# Sequential mutation of a nanobody against a bacterial conjugal transfer protein

## Sequences and site

The target was a conjugal transfer protein from bacteria, possibly a single domain of it. The binder was a nanobody, a single antibody domain that contacts its target mainly through three loops, CDR1 to CDR3. Residues are numbered sequentially along each chain.

Target sequence: MYGSTVVRGTTWILCPTCEGRTRVKVRDDAELKRVPLFCPKCKKETVIDLKQGNITIIKEPDAKTKS

Starting nanobody sequence: QVQLQESGGGLVQAGGSLRLSCAASGNISSFRAMGWYRQAPGKERELVASIYRRGPTDYADSVKGRFTISRDNAKNTVYLQMNSLKPEDTAVYYCAAARSSGYGIPENEAEFYDYWGQGTQVTVSS

All structures and binding effects described here were computed; none was measured.

The target site combined two kinds of surface. Thr11, Ile13, Leu50 and Ile55 formed a largely nonpolar patch on its strands, with Gly53 in a neighbouring loop. The loop from Leu14 to Arg21 was more polar and, with Lys41, offered both negative (Glu19) and positive (Arg21, Lys41) charge.

In the starting model, binder CDR2 lay over the polar loop. Arg53 formed a salt bridge with target Glu19, and Asp58 formed salt bridges with target Arg21 and Lys41. Binder CDR3 ran along the target strand, where Tyr103, Ile105 and Glu107 made backbone hydrogen bonds to Leu14, Trp12 and Thr10. The Tyr103 side chain covered the nonpolar patch.

Each trial below was compared with the current lead, which changed only when a variant improved on it.

## Trial 1: Y103W

Y103W exchanged one large aromatic side chain for another in CDR3. The modelled interaction was essentially unchanged, and the starting design remained the current lead. Tyr103 had covered target Thr11, Ile13, Leu50, Gly53 and Ile55; Trp103 kept all of these, along with the backbone hydrogen bond to Leu14, and also reached Val26 and Asp28. Binder Pro56 lost its contact with Gly20. The likely reason for the near tie is that both aromatic rings suit a nonpolar patch.

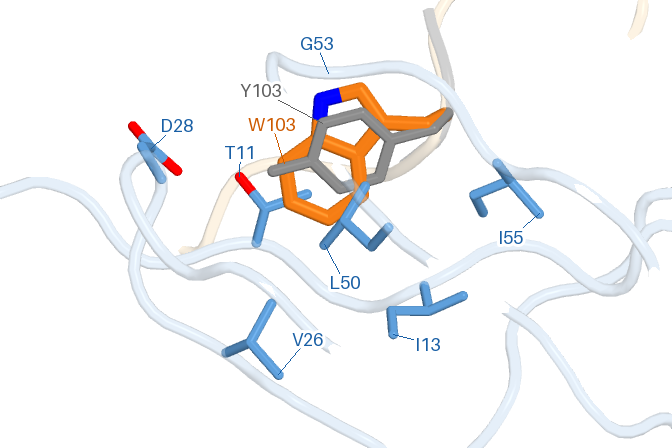
Y103W in close-up, with the old side chain in gray, the new one in orange and target residues Thr11, Ile13, Val26, Asp28, Leu50, Gly53 and Ile55 in blue. Dashes in these pictures mark polar contacts in a single prediction; a bond that most other predictions lack is treated as absent in the text.

## Trial 2: R53K/R54W/Y103T

This triple mutation changed two neighbouring CDR2 positions and the CDR3 aromatic. The modelled interaction became far weaker, and the lead was kept. Before the change, Arg53 paired with target Glu19, Arg54 lay against Cys18 and Glu19, and Tyr103 covered the nonpolar patch. The variant gave no reliable binding arrangement, so its new contacts cannot be read. Threonine is much smaller than tyrosine and would probably cover less of the patch, but the three mutations cannot be separated.

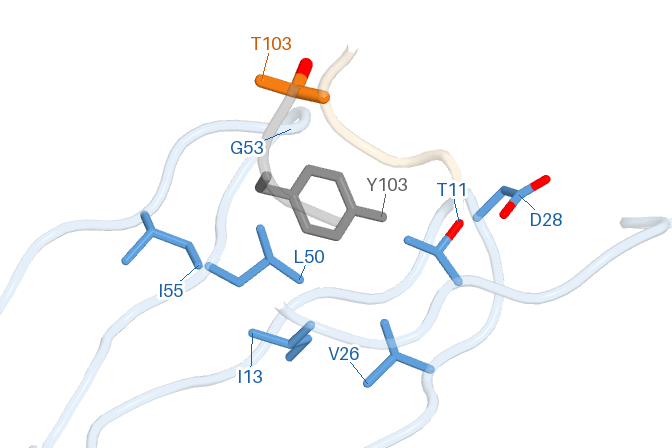
Y103T laid onto the earlier design's pose, near target residues Thr11, Ile13, Val26, Asp28, Leu50, Gly53 and Ile55.

## Trial 3: Y52P/R54W

Y52P/R54W altered two CDR2 side chains facing the target's polar loop. The pair is expected to hurt binding badly, so the lead did not change. Tyr52 had rested on target Glu19 and Gly20, and Arg54 on Cys18 and Glu19. Again the model could not place the variant dependably. One plausible factor is the loss of positive charge beside Glu19, though proline at position 52 may matter as much.

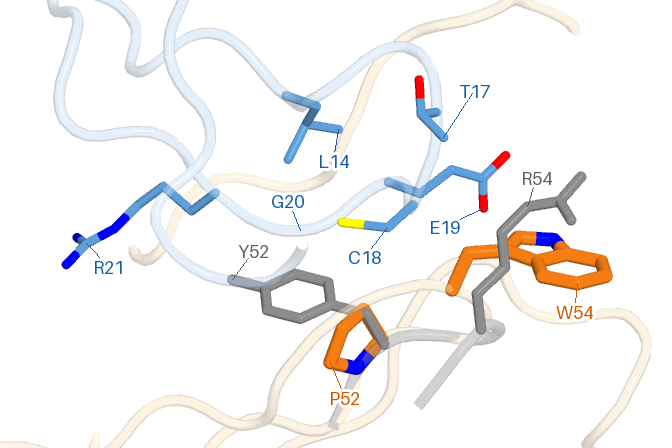
Y52P/R54W laid onto the earlier design's pose, near target residues Leu14, Thr17, Cys18, Glu19, Gly20 and Arg21.

## Trial 4: R32N/P106H

R32N lay in CDR1 and P106H in CDR3. The modelled interface deteriorated severely, and the lead stayed in place. Neither original residue did much at the surface: Arg32 sat at the margin of target Leu14 and Glu19, and Pro106 only grazed Thr10 and Thr11. With no trustworthy pose for the variant, the contacts do not explain so large a loss or show which mutation caused it.

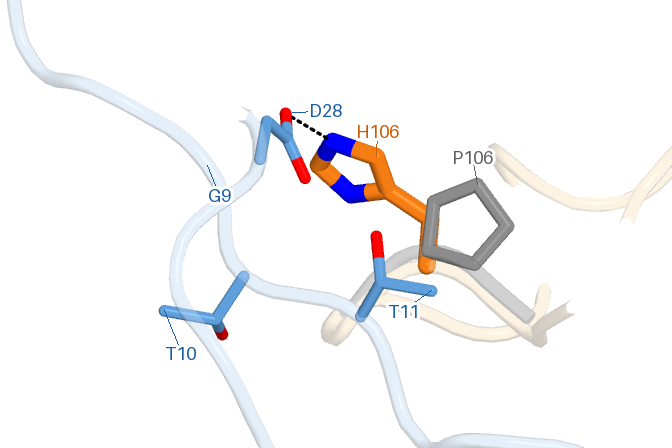
P106H in close-up, with target residues Gly9, Thr10, Thr11 and Asp28.

## Trial 5: P106T

P106T changed the same CDR3 proline, this time alone. It too is expected to weaken binding greatly, and the lead was retained. Pro106 had only slight contact with target Thr10 and Thr11, and the threonine variant yielded no dependable pose. Since the original contact was so small, the proline may matter more for holding the loop's shape: its ring restricts the backbone, which neither threonine nor histidine does in the same way.

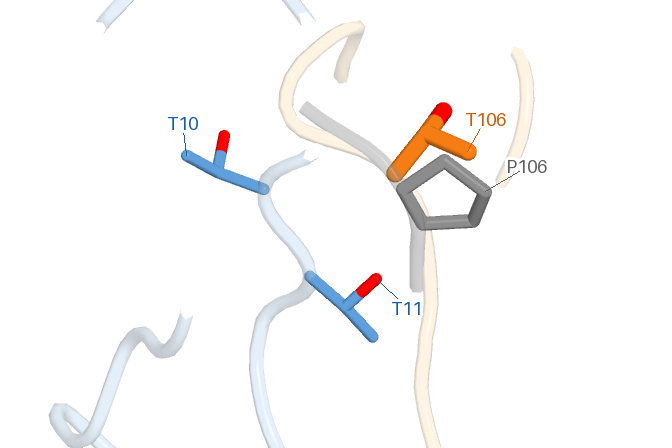
P106T in close-up, with target residues Thr10 and Thr11.

## Trial 6: R54K/G102S

R54K kept a positive charge in CDR2, while G102S added a small polar side chain in CDR3. The modelled interaction became stronger, and this variant became the current lead. Arg54 had touched target Cys18 and Glu19; Lys54 kept both contacts and added a side-chain hydrogen bond to the backbone of Thr17. Residue 102 stayed at the edge of Leu14 before and after. The new hydrogen bond is a reasonable explanation, but the contribution of G102S was not isolated.

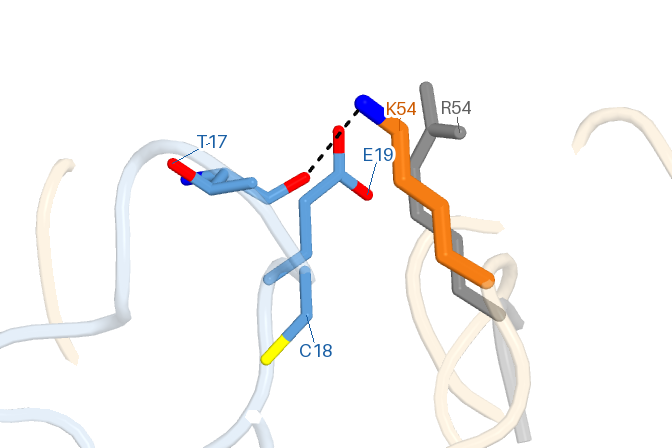
R54K in close-up, with target residues Thr17, Cys18 and Glu19.

## Trial 7: G104L/A110E/D114N

All three mutations lay in CDR3, but only position 104 was near the target. The modelled interface improved, and the triple variant became the current lead. Gly104 had merely brushed the strand from Thr11 to Leu14. Leu104 settled against target Thr11, Ile13, Asp28, Leu50 and Gly53, taking over part of the patch from Tyr103, which turned towards Leu14 and Pro16. Binder Arg32 also gained a salt bridge with Glu19. A nonpolar side chain probably suits this patch, although A110E and D114N, which made no steady target contact, could have contributed indirectly.

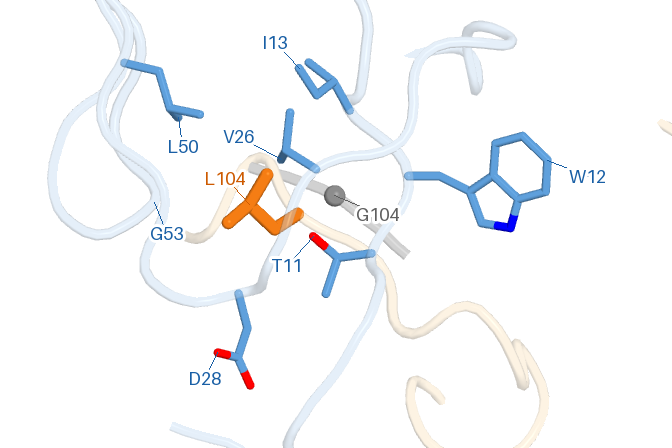
G104L in close-up, with target residues Thr11, Trp12, Ile13, Val26, Asp28, Leu50 and Gly53.

## Trial 8: R53K/K54I/E111W

This variant changed two CDR2 positions and one CDR3 position. It is expected to bind much less well, leaving the lead as it was. Arg53 had its salt bridge with target Glu19, Lys54 its hydrogen bond to the Thr17 backbone, and Glu111 no steady target contact. No credible pose emerged for the variant. Isoleucine can supply neither the charge nor the hydrogen bond of Lys54, a likely cost, but the other two mutations may share the blame.

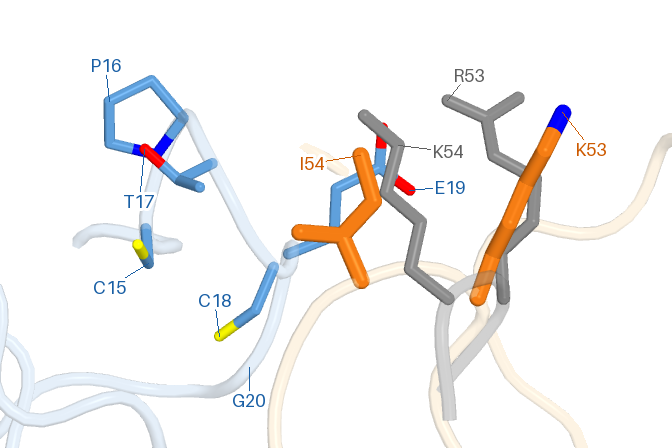
R53K/K54I laid onto the earlier design's pose, near target residues Cys15, Pro16, Thr17, Cys18, Glu19 and Gly20.

## Trial 9: D58E

D58E lengthened an acidic CDR2 side chain without changing its charge. The mutation is predicted to help, and it was carried forward as the current lead. In the preceding lead, Asp58 formed a salt bridge with target Lys41 only; Glu58 paired with both Arg21 and Lys41. Tyr52 also came to rest on Arg21, while Glu109 gave up its own salt bridge with that residue. The extra length of glutamate probably helps it serve both positive charges.

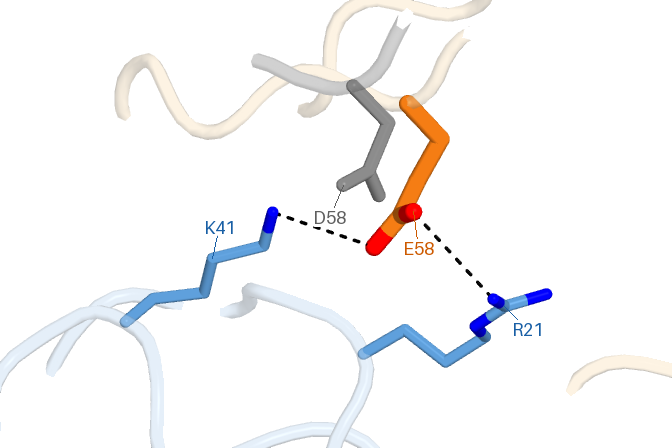
D58E in close-up, with target residues Arg21 and Lys41.

## Trial 10: K54W/T57H

K54W/T57H replaced two CDR2 residues at the polar loop. The modelled interaction weakened sharply, and the lead was unchanged. Trp54 kept only the contact with target Cys18, losing those with Thr17 and Glu19. His57 lost the backbone hydrogen bond that Thr57 had made to Lys41. Nearby, Glu58 lost its salt bridge with Arg21, and contacts from Tyr52 and Pro56 were reduced. Tryptophan's bulk and lack of charge may suit this spot poorly, but T57H was changed at the same time.

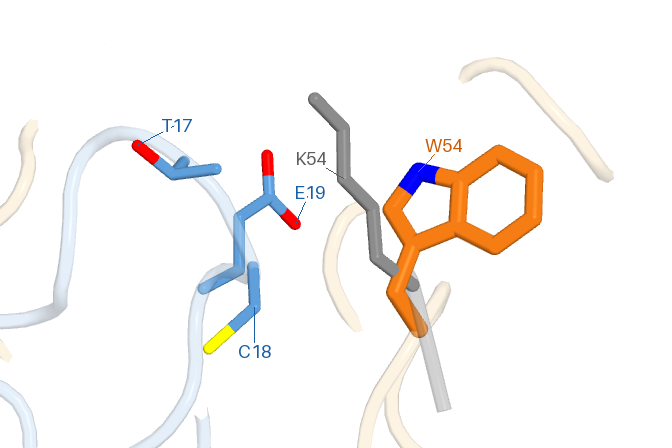
K54W in close-up, with target residues Thr17, Cys18 and Glu19.

## Trial 11: K54R/P56V

K54R preserved the positive charge, and P56V exchanged one nonpolar side chain for another. The modelled interface was worse, so the lead was kept. Arg54 held every contact of Lys54 and even added a salt bridge with target Glu19. Val56, however, no longer touched Cys18, Tyr52 left Arg21, and Thr57 lost its backbone hydrogen bond to Lys41. These losses may have outweighed the added salt bridge; which mutation caused them is unresolved.

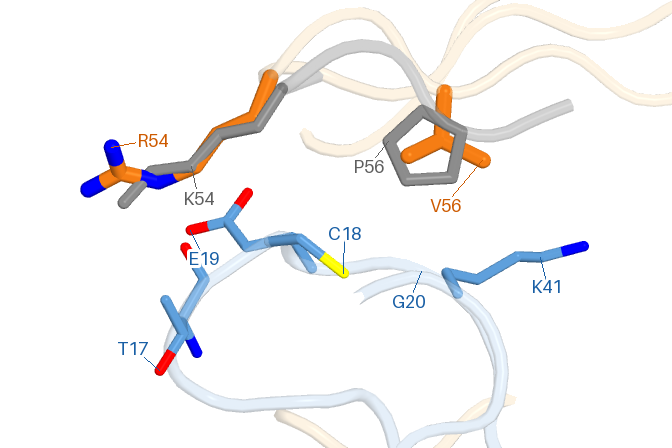
K54R/P56V in close-up, with target residues Thr17, Cys18, Glu19, Gly20 and Lys41.

## Trial 12: S102T/Y103M

S102T/Y103M changed adjacent CDR3 residues. Predicted binding was about the same, and the lead did not change. Thr102 stayed at the margin of target Leu14 and Gly53, as Ser102 had. Met103 kept the backbone hydrogen bonds to Leu14 and Gly53 and the contacts with Leu14 and Ile55, losing only the one with Pro16. A large, mostly nonpolar side chain appears sufficient here, with or without an aromatic ring.

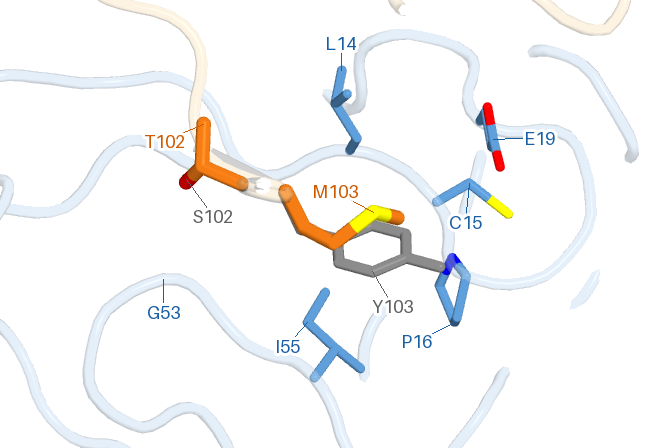
S102T/Y103M in close-up, with target residues Leu14, Cys15, Pro16, Glu19, Gly53 and Ile55.

## Trial 13: Y52F/R53P/E58G

This triple mutation removed a hydroxyl and two charged side chains from CDR2. It is expected to hurt binding severely, and the lead was retained. Phe52 shifted from target Gly20 and Arg21 to Leu14 and Glu19. Pro53 lost the salt bridge with Glu19, and Gly58 lost those with Arg21 and Lys41; the backbone hydrogen bond from Thr57 to Lys41 went as well. Losing charge partners on both sides of the site probably accounts for much of the damage, though no single mutation can be blamed.

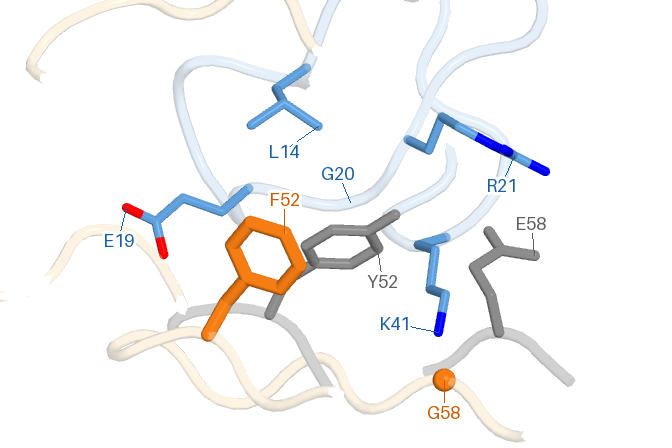
Y52F/E58G in close-up, with target residues Leu14, Glu19, Gly20, Arg21 and Lys41.

## Trial 14: R53K

R53K was tested alone, swapping one positive side chain for another. The modelled interaction grew weaker, and the lead stayed. Arg53 had formed a salt bridge with target Glu19; Lys53 did not, leaving only a hydrogen bond from its own backbone to the same residue. Arginine's larger charged group may engage Glu19 more readily, so charge alone seems not to be enough.

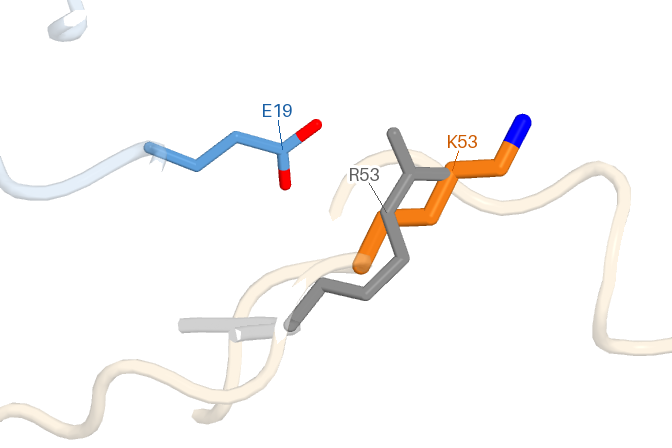
R53K in close-up, with target residue Glu19.

## Trial 15: R53K/L104I

This variant joined R53K to L104I, a swap between nonpolar side chains of equal size but different branching. The modelled interface deteriorated greatly, more than with R53K alone, and the lead was kept. Lys53 now made only marginal contact with target Glu19, and Tyr52 left Arg21, although Glu109 regained a salt bridge there. Ile104 touched the same residues as Leu104. L104I therefore appears to add harm when Lys53 is present, but the contacts do not show why.

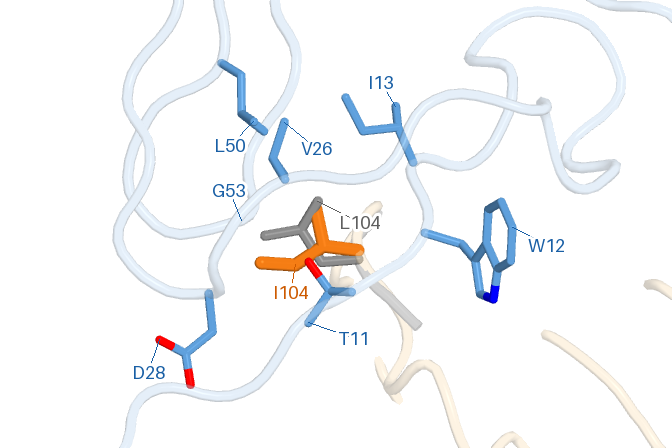
L104I in close-up, with target residues Thr11, Trp12, Ile13, Val26, Asp28, Leu50 and Gly53.

## Trial 16: S101D/S102D

S101D/S102D placed two negative charges side by side in CDR3. Predicted binding fell steeply, with no change of lead. Ser101 had been at the edge of target Gly53 and Asn54, a contact Asp101 lost; Asp102 kept only a marginal one with Leu14. Tyr103 lost its backbone hydrogen bond to Gly53, and Leu104 moved off Asp28, despite gains elsewhere, including a salt bridge from Glu109 to Arg21. Adjacent like charges, with no positive partner in the model, are a plausible cause.

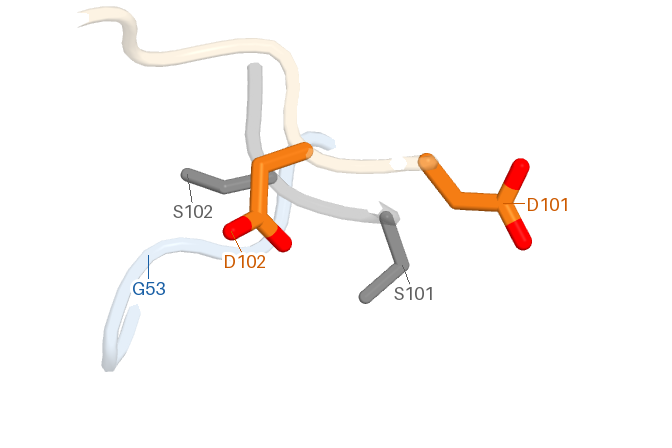
S101D/S102D in close-up, with target residue Gly53.

## Trial 17: K54N/T57A/I105L

K54N/T57A/I105L combined two CDR2 mutations with one in CDR3. The modelled interaction was far weaker, and the lead was unchanged. Asn54 kept the hydrogen bond to the Thr17 backbone but lost target Glu19. Ala57 lost the backbone hydrogen bond to Lys41. Leu105 kept its backbone hydrogen bond to Trp12 and gained side-chain contacts with Trp12 and Arg21. Losing the positive charge near Glu19 may have contributed, but the three effects cannot be separated.

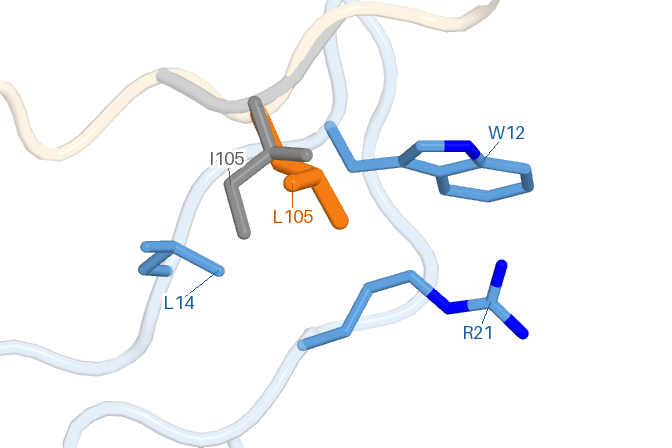
I105L in close-up, with target residues Trp12, Leu14 and Arg21.

## The overall best design

The best design was the lead established by D58E. It carried R54K, G102S, D58E, G104L, A110E and D114N relative to the start, and its modelled interaction was far stronger, with moderate confidence in the predicted interface.

Final nanobody sequence: QVQLQESGGGLVQAGGSLRLSCAASGNISSFRAMGWYRQAPGKERELVASIYRKGPTEYADSVKGRFTISRDNAKNTVYLQMNSLKPEDTAVYYCAAARSSSYLIPENEEEFYNYWGQGTQVTVSS

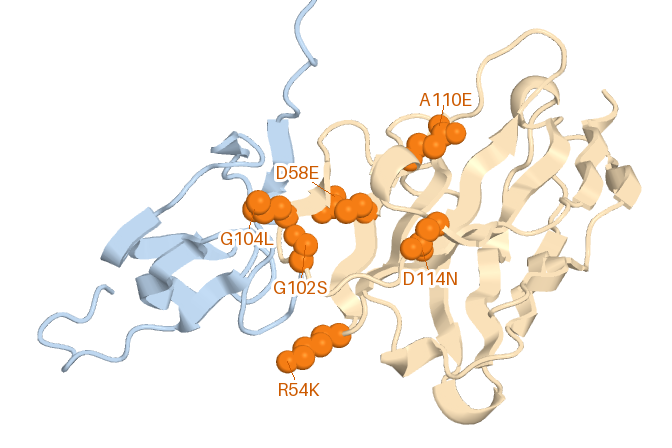
The whole final complex, with the target in pale blue, the binder in pale orange and the side chains that differ from the start as orange spheres.

## What this target wants from a binder

The predictions favor a CDR2 that matches the charges of the target's polar loop. Position 53 should be arginine, to pair with Glu19; lysine alone was worse. Position 58 should be acidic and long enough to reach both Arg21 and Lys41, and glutamate outperformed aspartate in a direct test. At position 54, lysine is the best supported choice, with contacts to Thr17, Cys18 and Glu19. Tryptophan, isoleucine and asparagine there all accompanied large losses, but always alongside other mutations. Pro56 and Thr57 are best left alone, with similar doubt.

In CDR3, the predictions favor nonpolar cover for the patch around Thr11, Ile13 and Leu50. Leucine at 104 fits that role, although it arrived with two other mutations, and isoleucine looked poorer when tested beside Lys53. Position 103 needs size more than a particular ring: tyrosine, tryptophan and methionine gave similar results, while threonine appeared only in a failed combination. Pro106 should stay, since replacing it alone was very costly. Paired aspartates at 101 and 102 should be avoided. The backbone hydrogen bonds from 103, 105 and 107 to the target strand were present in both the starting and final models, and are worth preserving.